# Designing a nanobody against a basic, aromatic strand surface

The target is a single-stranded DNA-binding protein from Clostridia, of a family that coats and protects exposed single strands of DNA. The site is a chemical patchwork, made mostly of β-strands. Lysines and an arginine give it positive charge, aromatic rings offer broad greasy faces, and a few glutamates sit among them. A binder has to pair with the charges and cover the rings without burying a charge that has no partner.

Target sequence: MLNKSILMGRLTADAETKTFDEKKRVSKFTLAVDRDYIDKEGNRDTDFIQIVAWNLPEKFIAKYLKKGELVAAEGRLQTRKYEKEEIHYVTELYADSVHPTNFKKNE

Starting nanobody sequence: QVQLQESGGGLVQAGGSLRLSCAASGQTLNIDIMGWFRQAPGKEREFVALIILVIDKAYYADSVQGRFTISRDNAETTVYLQMNSLKPEDTAVYYCAADSLESLPSQSEIDYWGQGTQVTVSS

Predicted complex (target, then binder):
């Protein structure tokens, strides 16, 4: 069935990455996505969207997945559950791609 | 509180096949990733394959791509490693591994390991 999401936002913290081998790793991070409008009280609300991305290159993570960086992500929404005293349900964007918006020189 | 039990290891001639199984028990709701690592004598443990349970997506080390297939049982937390076209270089102790996406960021290590099962490929 159709399941696609595209969003842009700023990382709320540095991405957290677990490495299984040279080429296989998973990164988790949260994007703060501001809404398009200001409410009647003068505030702009923010959505906090959890992102899971597999196998991003190490150098890409180091350069672009730091707190405050603005990135775009696109992929599919997936639910999973975990148990911590009780069962919790989370919805995460499993990214097919992550794009920097402020390109940096390679070093 | 997860236990992993491997089975299916043994001795096989080069070119042959083996199927490993790993059954997880205990608090298996928290397992998001299962996989296989191997360690040959005198070498460091190396990645072989993993499967992301929620999306049923598998990844393989380059050295086994096309020869090994990881799969899962939908009804239980059990994964299999079908090893075809085995080579003497595949000789190792194979360890089942399980991990949680909730252990990010608190742990950099694999959450759970099995006891290992010996695979020996003779020429």
């Amino acid at each position: 069935m159709l399941n696609k999401s595209i969003l842009m936002g700023r990382l709320t913290a540095d991405a957290e990455t677990k490495t299984f081998d040279e080429k296989k790793r998973v990164s988790k991070f949260t994007l703060a996505v501001d809404r398009d409008y200001i409410d009647k009280e003068g505030n702009r609300d923010t959505d906090f969207i959890q992102i899971v991305a597999w196998n991003l290159p190490e150098k890409f993570i180091a350069k672009y997945l730091k707190k405050g960086e603005l990135v775009a992500a696109e992929g599919r929404l997936q639910t999973r559950k975990y148990e911590k005293e009780e069962i919790h349900y989370v919805t995460e964007l499993y990214a097919d791609s992550v794009h920097p918006t402020n390109f940096k020189k390679n070093e | 509180q997860v236990q992993l039990q491997e089975s299916g290891g043994g001795l096989v001639q080069a070119g042959g096949s083996l199927r490993l199984s790993c059954a997880a028990s205990g608090q298996t709701l928290n397992i998001d990733i299962m996989g296989w690592f191997r360690q040959a004598p005198g070498k460091e443990r190396e990645f072989v394959a993993l499967i992301i349970l929620v999306i049923d997506k598998a990844y393989y080390a380059d050295s086994v791509q096309g020869r090994f297939t990881i799969s899962r049982d939908n009804a239980e937390t059990t994964v299999y490693l079908q090893m075809n076209s085995l080579k003497p270089e595949d000789t190792a102790v194979y360890y089942c591994a399980a991990d949680s996406l909730e252990s990010l960021p608190s742990q950099s290590e694999i959450d759970y390991w099995g006891q290992g099962t010996q695979v020996t490929v003779s020429s």

Both chains are numbered sequentially as shown, so nanobody positions do not follow a standard antibody scheme. Everything below is computed: the structures are models, and each ranking is a prediction drawn from how well the modelled interface scores, not a measurement of binding.

In the starting model, the binder's Asp32 (CDR1) and Glu102 (CDR3) paired with the target's Arg80. Leu50 and Ile52 (CDR2) lay against target Trp54, and the rest of CDR3 ran past target Lys18, Phe20 and Lys28. This was the first parent; a change was carried forward only when its design ranked better.

## 1. D32R and L101M

This design, with one change in CDR1 and one in CDR3, ranked worse than the parent, which was kept. Asp32 had formed a salt bridge with target Arg80. Arg32 reached target Glu92 and Tyr94 instead, but sat near the like charges of Lys28 and Arg80. Met101 kept the backbone hydrogen bond to Lys28 and the contact with Val26 but lost Arg80, and the binder's Glu102 also let go of Arg80. Charge repulsion probably contributed, though the two changes were not separated.

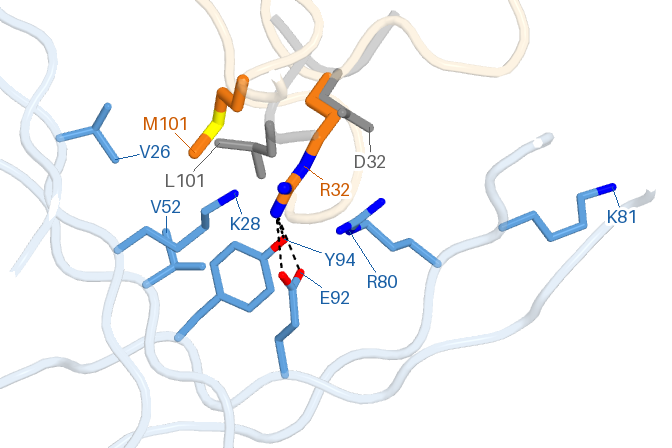
Close-up of D32R and L101M, with the old side chains in gray, the new ones in orange, and target residues including Lys28, Arg80, Glu92 and Tyr94 in blue. These views use one predicted model apiece and draw its polar contacts as dashes; the description keeps to bonds found in a majority of the models.

## 2. N30H and L101D

Changing Asn30 in CDR1 together with Leu101 in CDR3 gave a design that ranked far worse, so the parent stood. Asn30's side chain had hydrogen-bonded to the backbone of target Glu83, while Leu101 had touched Val26 and Arg80. The new model was too uncertain to show what replaced those contacts. One possible reason is that an acid at 101 suits nonpolar Val26 poorly, but the pair cannot be untangled.

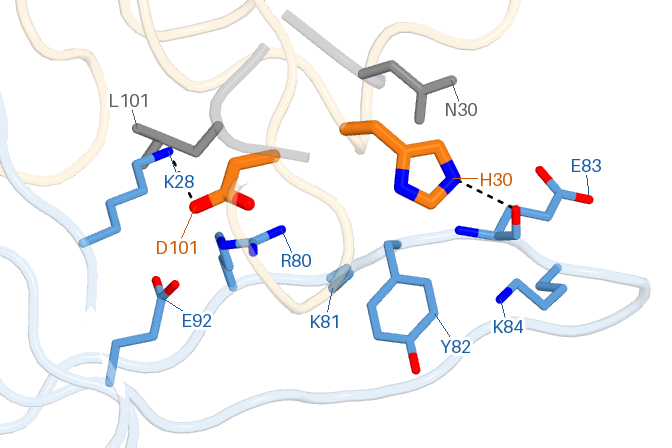
Close-up of N30H and L101D, with target residues including Lys28, Arg80 and Glu83.

## 3. L101G and L104V

Here two CDR3 leucines were trimmed, and the design ranked far worse; the parent was unchanged. Leu101 had covered target Val26 and Arg80, and Leu104 had rested on Lys18 and Lys28. Glycine has no side chain and valine is shorter than leucine, so lost nonpolar cover is a reasonable inference. No dependable model of the new interface was available to test it.

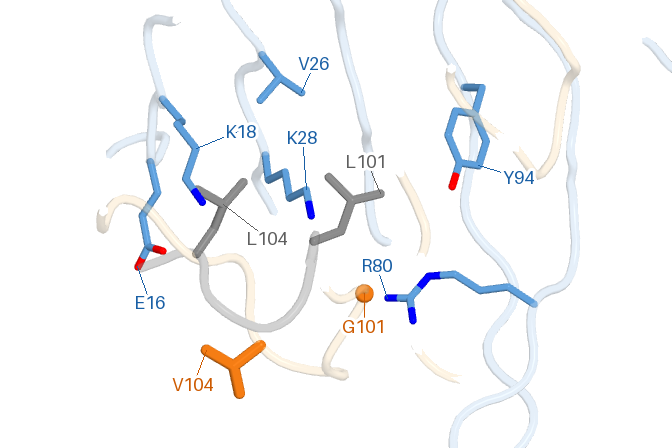
Close-up of L101G and L104V, with target residues including Lys18, Val26, Lys28 and Arg80.

## 4. I110L

Swapping one branched aliphatic side chain for another near the end of CDR3 made the design rank worse, and the parent was retained. Both Ile110 and Leu110 contacted target Phe20. Nearby, the binder's Leu101 exchanged Val26 for Tyr94, and Tyr59 picked up Asn55. These small shifts do not clearly explain the result.

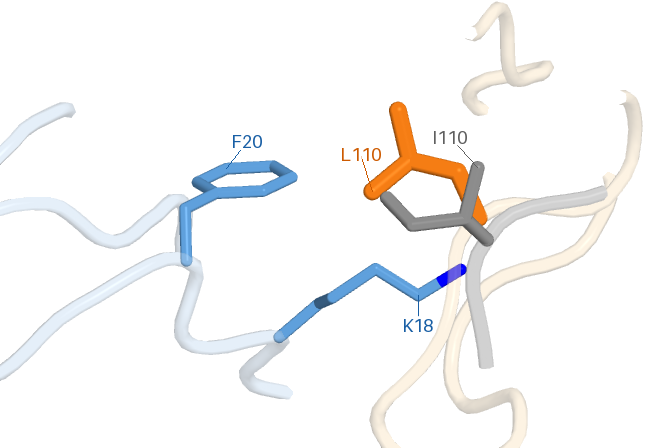
Close-up of I110L, with target residues Lys18 and Phe20.

## 5. D99V

Replacing the acid at position 99 in CDR3 with valine produced a design that ranked better and became the new parent. Asp99 had made a salt bridge with target Lys18. Val99 gave that up, yet still touched Lys18 and added Phe20. The binder's Ser108 and Glu109 also gained contacts with the Lys18–Thr19 stretch. A likely reason is that a nonpolar side chain suits the ring of Phe20 better than a charged one.

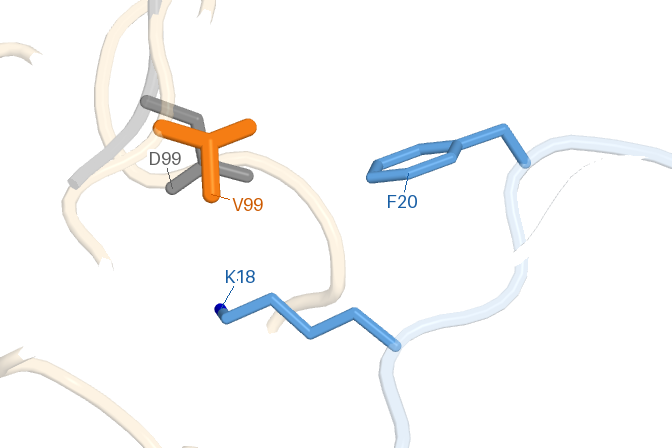
Close-up of D99V, with target residues Lys18 and Phe20.

## 6. L29I and I33Y

These two CDR1 changes together ranked far worse, leaving the parent in place. Ile29 kept Leu29's contacts with target Lys81 and Ile87. Tyr33 kept Trp54 and even added a hydrogen bond to it, along with contact to Val26. Elsewhere, the binder's Ile55 lost Tyr94 and Leu101 lost Val26. The larger tyrosine may have disturbed its neighbors, but those losses seem modest for so large a drop.

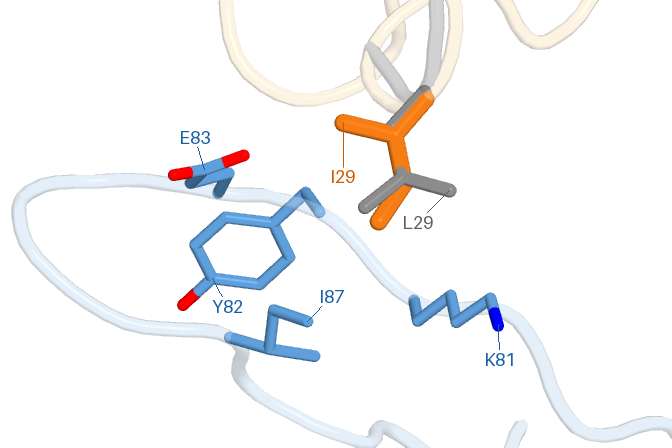
Close-up of L29I, with target residues Lys81, Tyr82, Glu83 and Ile87.

## 7. D32Y

With tyrosine in place of Asp32 in CDR1, the design ranked far worse, and the parent remained. In this parent's model, Asp32 made only marginal contact with target Arg80 and Lys81, so few direct contacts were at stake. Tyrosine removes a negative charge from a basic neighborhood and adds bulk, either of which could hurt. The new side chain's placement was not reliable enough to say more.

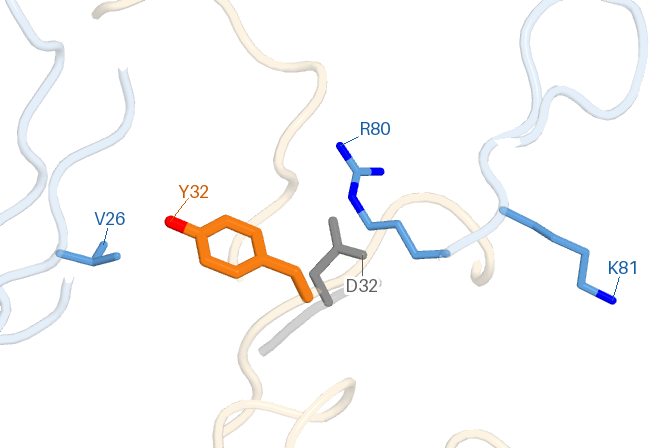
Close-up of D32Y, with target residues Val26, Arg80 and Lys81.

## 8. L104M and E109L

This pair of CDR3 changes gave a design that ranked better, and it became the parent. Met104 kept Leu104's contacts with target Glu16, Lys18 and Lys28 and added Thr17. Leu109 lost Glu109's side-chain hydrogen bond to the backbone of Thr19, but kept its own backbone hydrogen bond to Lys18 and gained Phe20. More nonpolar contact is the likely benefit, outweighing losses that included Glu102's salt bridge with Lys28. Which change mattered more is unknown.

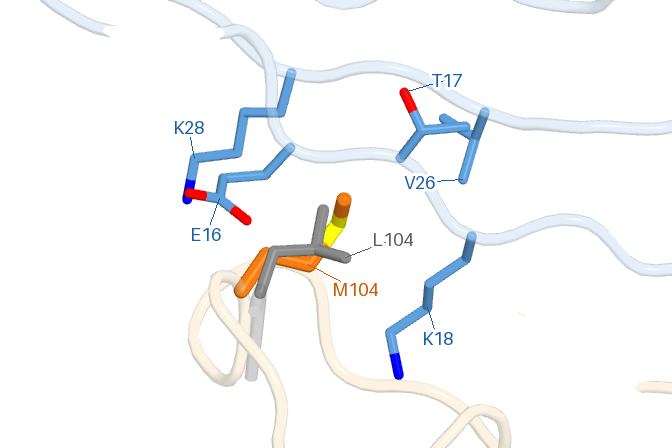
Close-up of L104M, with target residues Glu16, Thr17, Lys18, Val26 and Lys28.

## 9. L101Y

Tyrosine at position 101 of CDR3, tried alone, ranked far worse, so the parent was not replaced. Leu101 had touched target Arg80 while its backbone hydrogen-bonded to Lys28. The bulkier aromatic ring may not fit there without disturbing that arrangement, but no trustworthy new contacts could be read from the model.

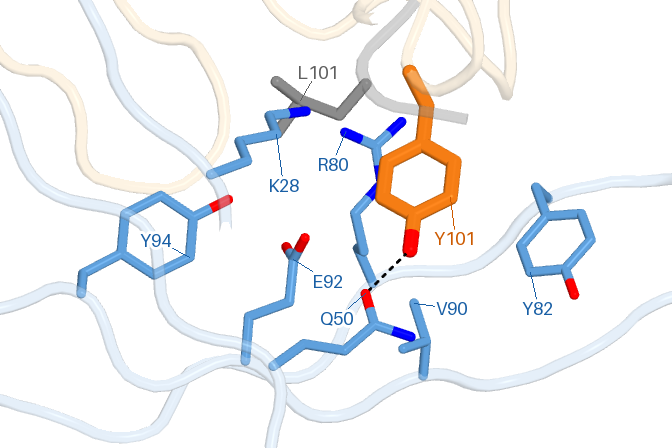
Close-up of L101Y, with target residues including Lys28, Arg80, Tyr82 and Tyr94.

## 10. N30M and L109W

A change in CDR1 and another in CDR3 were combined, and the design ranked far worse; the parent held. Met30 cannot reproduce the side-chain hydrogen bond that Asn30 made to the backbone of target Glu83. Trp109 is much larger than the leucine that had contacted Lys18, Thr19 and Phe20. Either could be to blame, and the uncertain model does not choose between them.

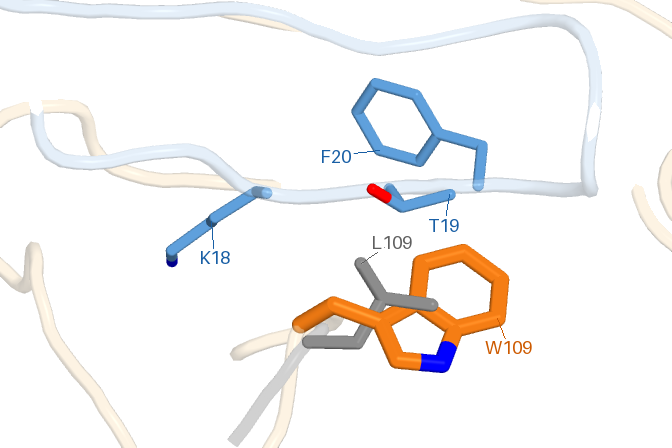
Close-up of L109W, with target residues Lys18, Thr19 and Phe20.

## 11. V54T and M104Y

Altering Val54 in CDR2 and Met104 in CDR3 led to a design that ranked far worse, and the parent went forward again. Val54 had touched target Tyr94, and Met104 had spanned Glu16, Thr17, Lys18 and Lys28. Threonine is more polar than valine, and tyrosine is more rigid than methionine. Both may have cost contact, but the new interface was not modelled with confidence.

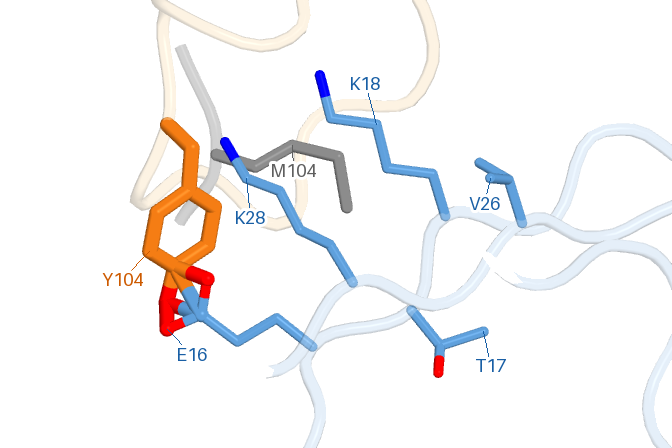
Close-up of M104Y, with target residues Glu16, Thr17, Lys18, Val26 and Lys28.

## 12. D32W

Tryptophan at position 32 in CDR1 ranked far worse, and the parent was left as it was. Asp32 again made only slight contact with target Arg80. As with tyrosine there, the change swapped a small acid for a large, uncharged aromatic beside a basic residue, a plausible but unproven cause. The model could not settle where the tryptophan went.

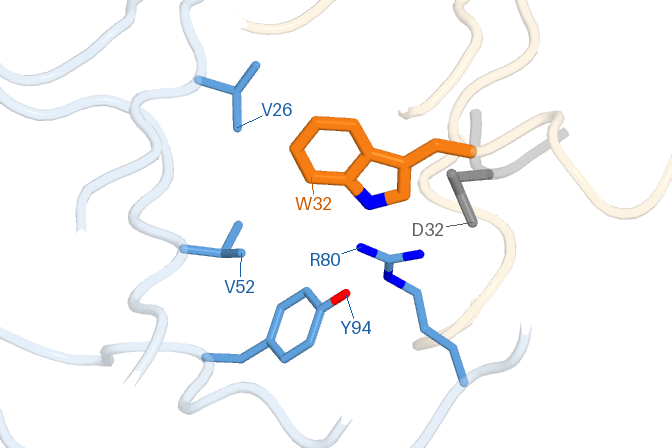
Close-up of D32W, with target residues Val26, Val52, Arg80 and Tyr94.

## 13. I52L

Moving from isoleucine to leucine in CDR2 made the design rank worse, so the parent stayed. Ile52 had rested on target Trp54; Leu52 contacted Tyr94 instead. The binder's Val54 gained Gln78 and Arg80, while Asp62 lost its contact with Lys23. Losing cover over Trp54 may be the reason, since the other shifts partly offset one another.

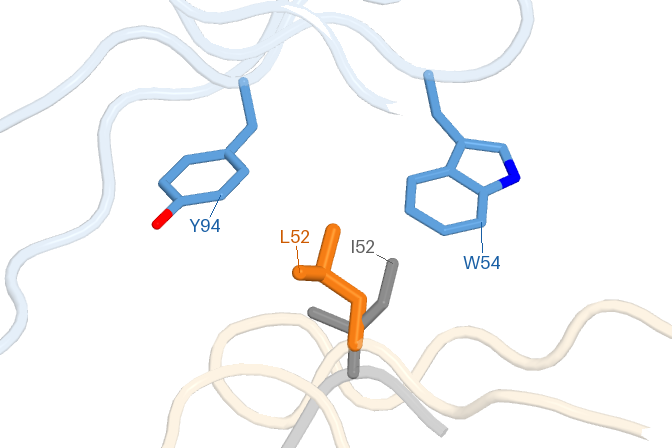
Close-up of I52L, with target residues Trp54 and Tyr94.

## 14. S106D and D111K

These CDR3 changes, one adding an acid and one replacing an acid with a base, ranked far worse together, and the parent was kept. Ser106 had hydrogen-bonded to target Lys18, which Asp111 only grazed. Asp106 could in principle pair with that lysine, whereas Lys111 would bring a like charge near it. That repulsion is a possible cause, but the interface was not confidently modelled.

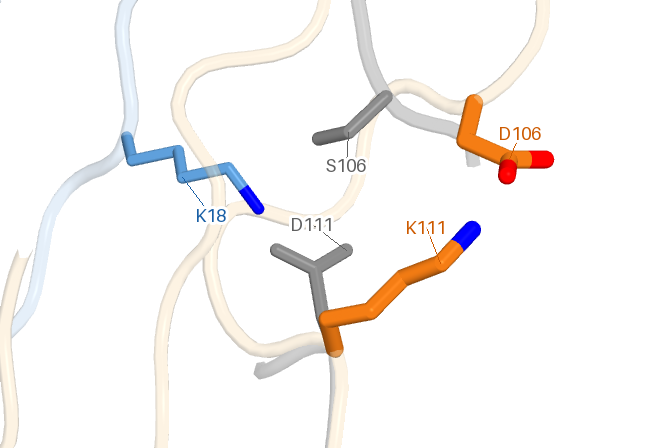
Close-up of S106D and D111K, laid onto the earlier design's pose, with target residue Lys18.

## 15. I52D

Aspartate at position 52 in CDR2 ranked better, and this design became the parent. Ile52 had only packed against target Trp54. Asp52 still touched Trp54, added Tyr94, and hydrogen-bonded to both. Both target residues carry polar groups as well as rings, so a small polar side chain probably suited them. The gain came even though the binder's Leu50 lost its contact with Trp54.

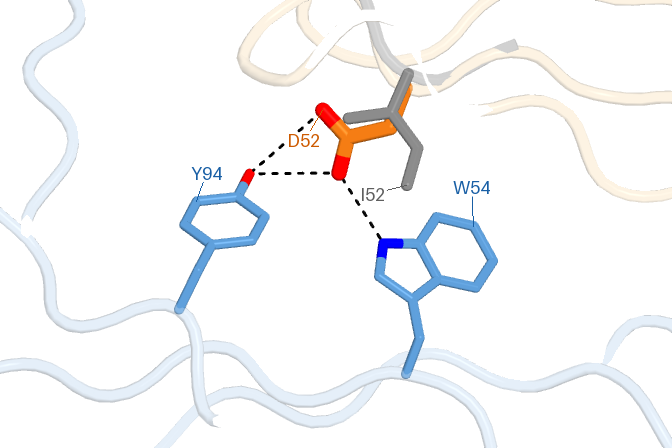
Close-up of I52D, with target residues Trp54 and Tyr94.

## 16. L101D

Aspartate at position 101 in CDR3, now on its own, ranked worse, and the parent was retained. Asp101 formed a salt bridge with target Arg80, but Asp32 lost its own with the same residue. The backbone hydrogen bond from position 101 to Lys28 also disappeared, as did Asp52's contacts with Tyr94. The new acid seems to have competed for an arginine that already had partners.

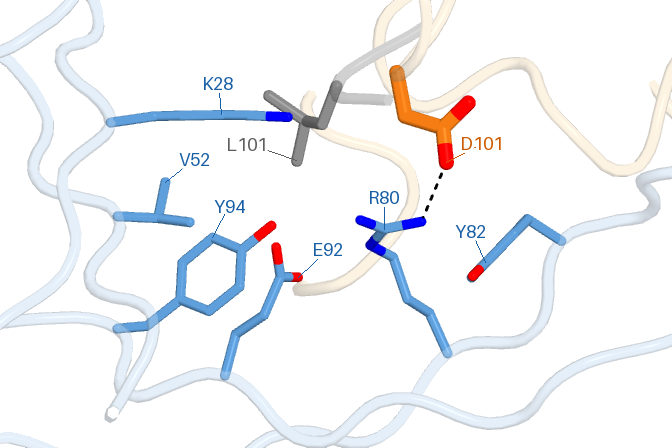
Close-up of L101D, with target residues including Lys28, Arg80, Tyr82 and Tyr94.

## 17. Y59M

Exchanging Tyr59 in CDR2 for methionine left the ranking about the same, so the parent was not replaced. Both side chains contacted target Lys24 and Trp54. The binder's Lys57 gained Trp54, while Tyr60 lost its backbone hydrogen bond to Lys24. A flexible nonpolar chain apparently served about as well as an aromatic one here.

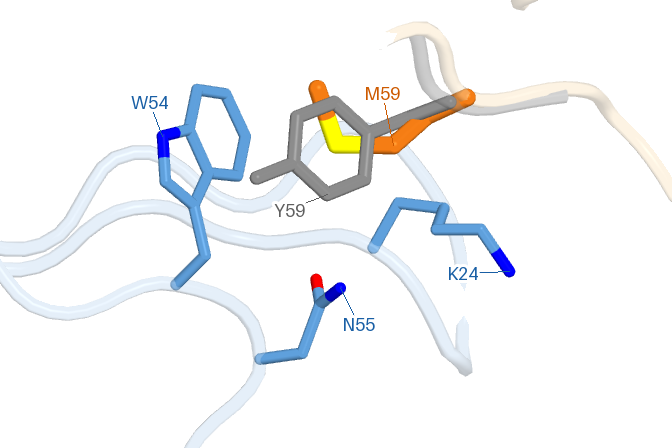
Close-up of Y59M, with target residues Lys24, Trp54 and Asn55.

## 18. D32I and I55V

This combination of a CDR1 and a CDR2 change ranked far worse, and the parent stood. Val55 kept Ile55's contacts with target Gln78 and Tyr94. Ile32, however, lost Asp32's salt bridge with Arg80 and hardly met that residue. The binder's Leu101 lost its backbone hydrogen bond to Lys28, and Glu102 lost contact with Arg80. Loss of the negative charge at 32 is the likelier cause, although I55V was never tested alone.

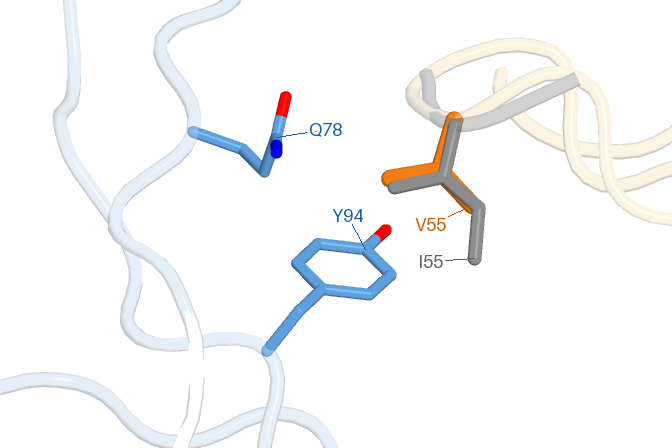
Close-up of I55V, with target residues Gln78 and Tyr94.

## The best design

The best design overall was the one that introduced I52D. It carries D99V, L104M, E109L and I52D, and it ranked far better than the starting nanobody, with a confidently modelled interface.

Final nanobody sequence: QVQLQESGGGLVQAGGSLRLSCAASGQTLNIDIMGWFRQAPGKEREFVALIDLVIDKAYYADSVQGRFTISRDNAETTVYLQMNSLKPEDTAVYYCAAVSLESMPSQSLIDYWGQGTQVTVSS

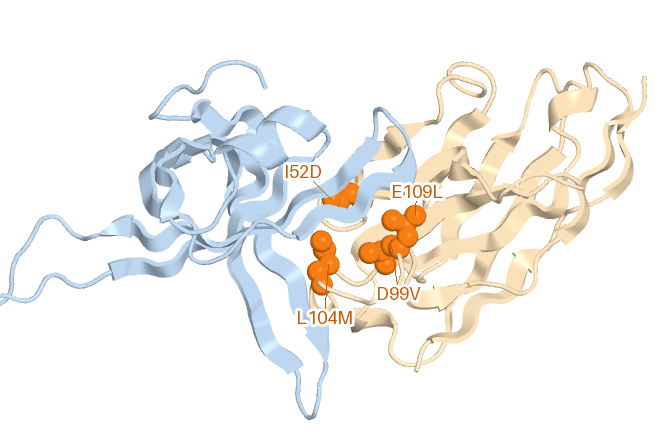
The whole final complex, with the target in pale blue, the binder in pale orange, and the side chains that differ from the start shown as orange spheres.

## What this target wants from a binder

The predictions favor a small acid at binder position 32, facing target Arg80. Tyrosine and tryptophan each ranked far worse there alone, and arginine and isoleucine fared badly in combinations. Glu102 also pairs with Arg80 but was never varied. More acid nearby is not automatically better: aspartate at 101 gained a salt bridge and still ranked worse. Leucine is the favored residue at 101, where tyrosine also failed alone and methionine and glycine failed alongside other changes.

Around target Lys18 and Phe20, the predictions favor nonpolar side chains of moderate size. Valine at 99 is the clearest case. Methionine at 104 and leucine at 109 helped as a pair, so their separate worth is open. Tyrosine at 104 and tryptophan at 109 appeared only in failed pairs, which makes large aromatics there a risk rather than a proven fault. Isoleucine is preferred to leucine at 110, for reasons the contacts do not show.

Facing target Trp54 and Tyr94, position 52 favors aspartate, which can hydrogen-bond to both, over isoleucine or leucine. Position 59 tolerates either tyrosine or methionine. Asn30, whose side chain holds the backbone of target Glu83, is best left alone, though its replacements were tested only alongside other changes.

The broader lesson is to match each patch of the surface: acid for the arginine, compact nonpolar groups for the lysine and phenylalanine, and a small polar group where the aromatic residues can hydrogen-bond. What the predictions advise against is adding positive charge beside the target's basic residues, or bulk where a small side chain already fits.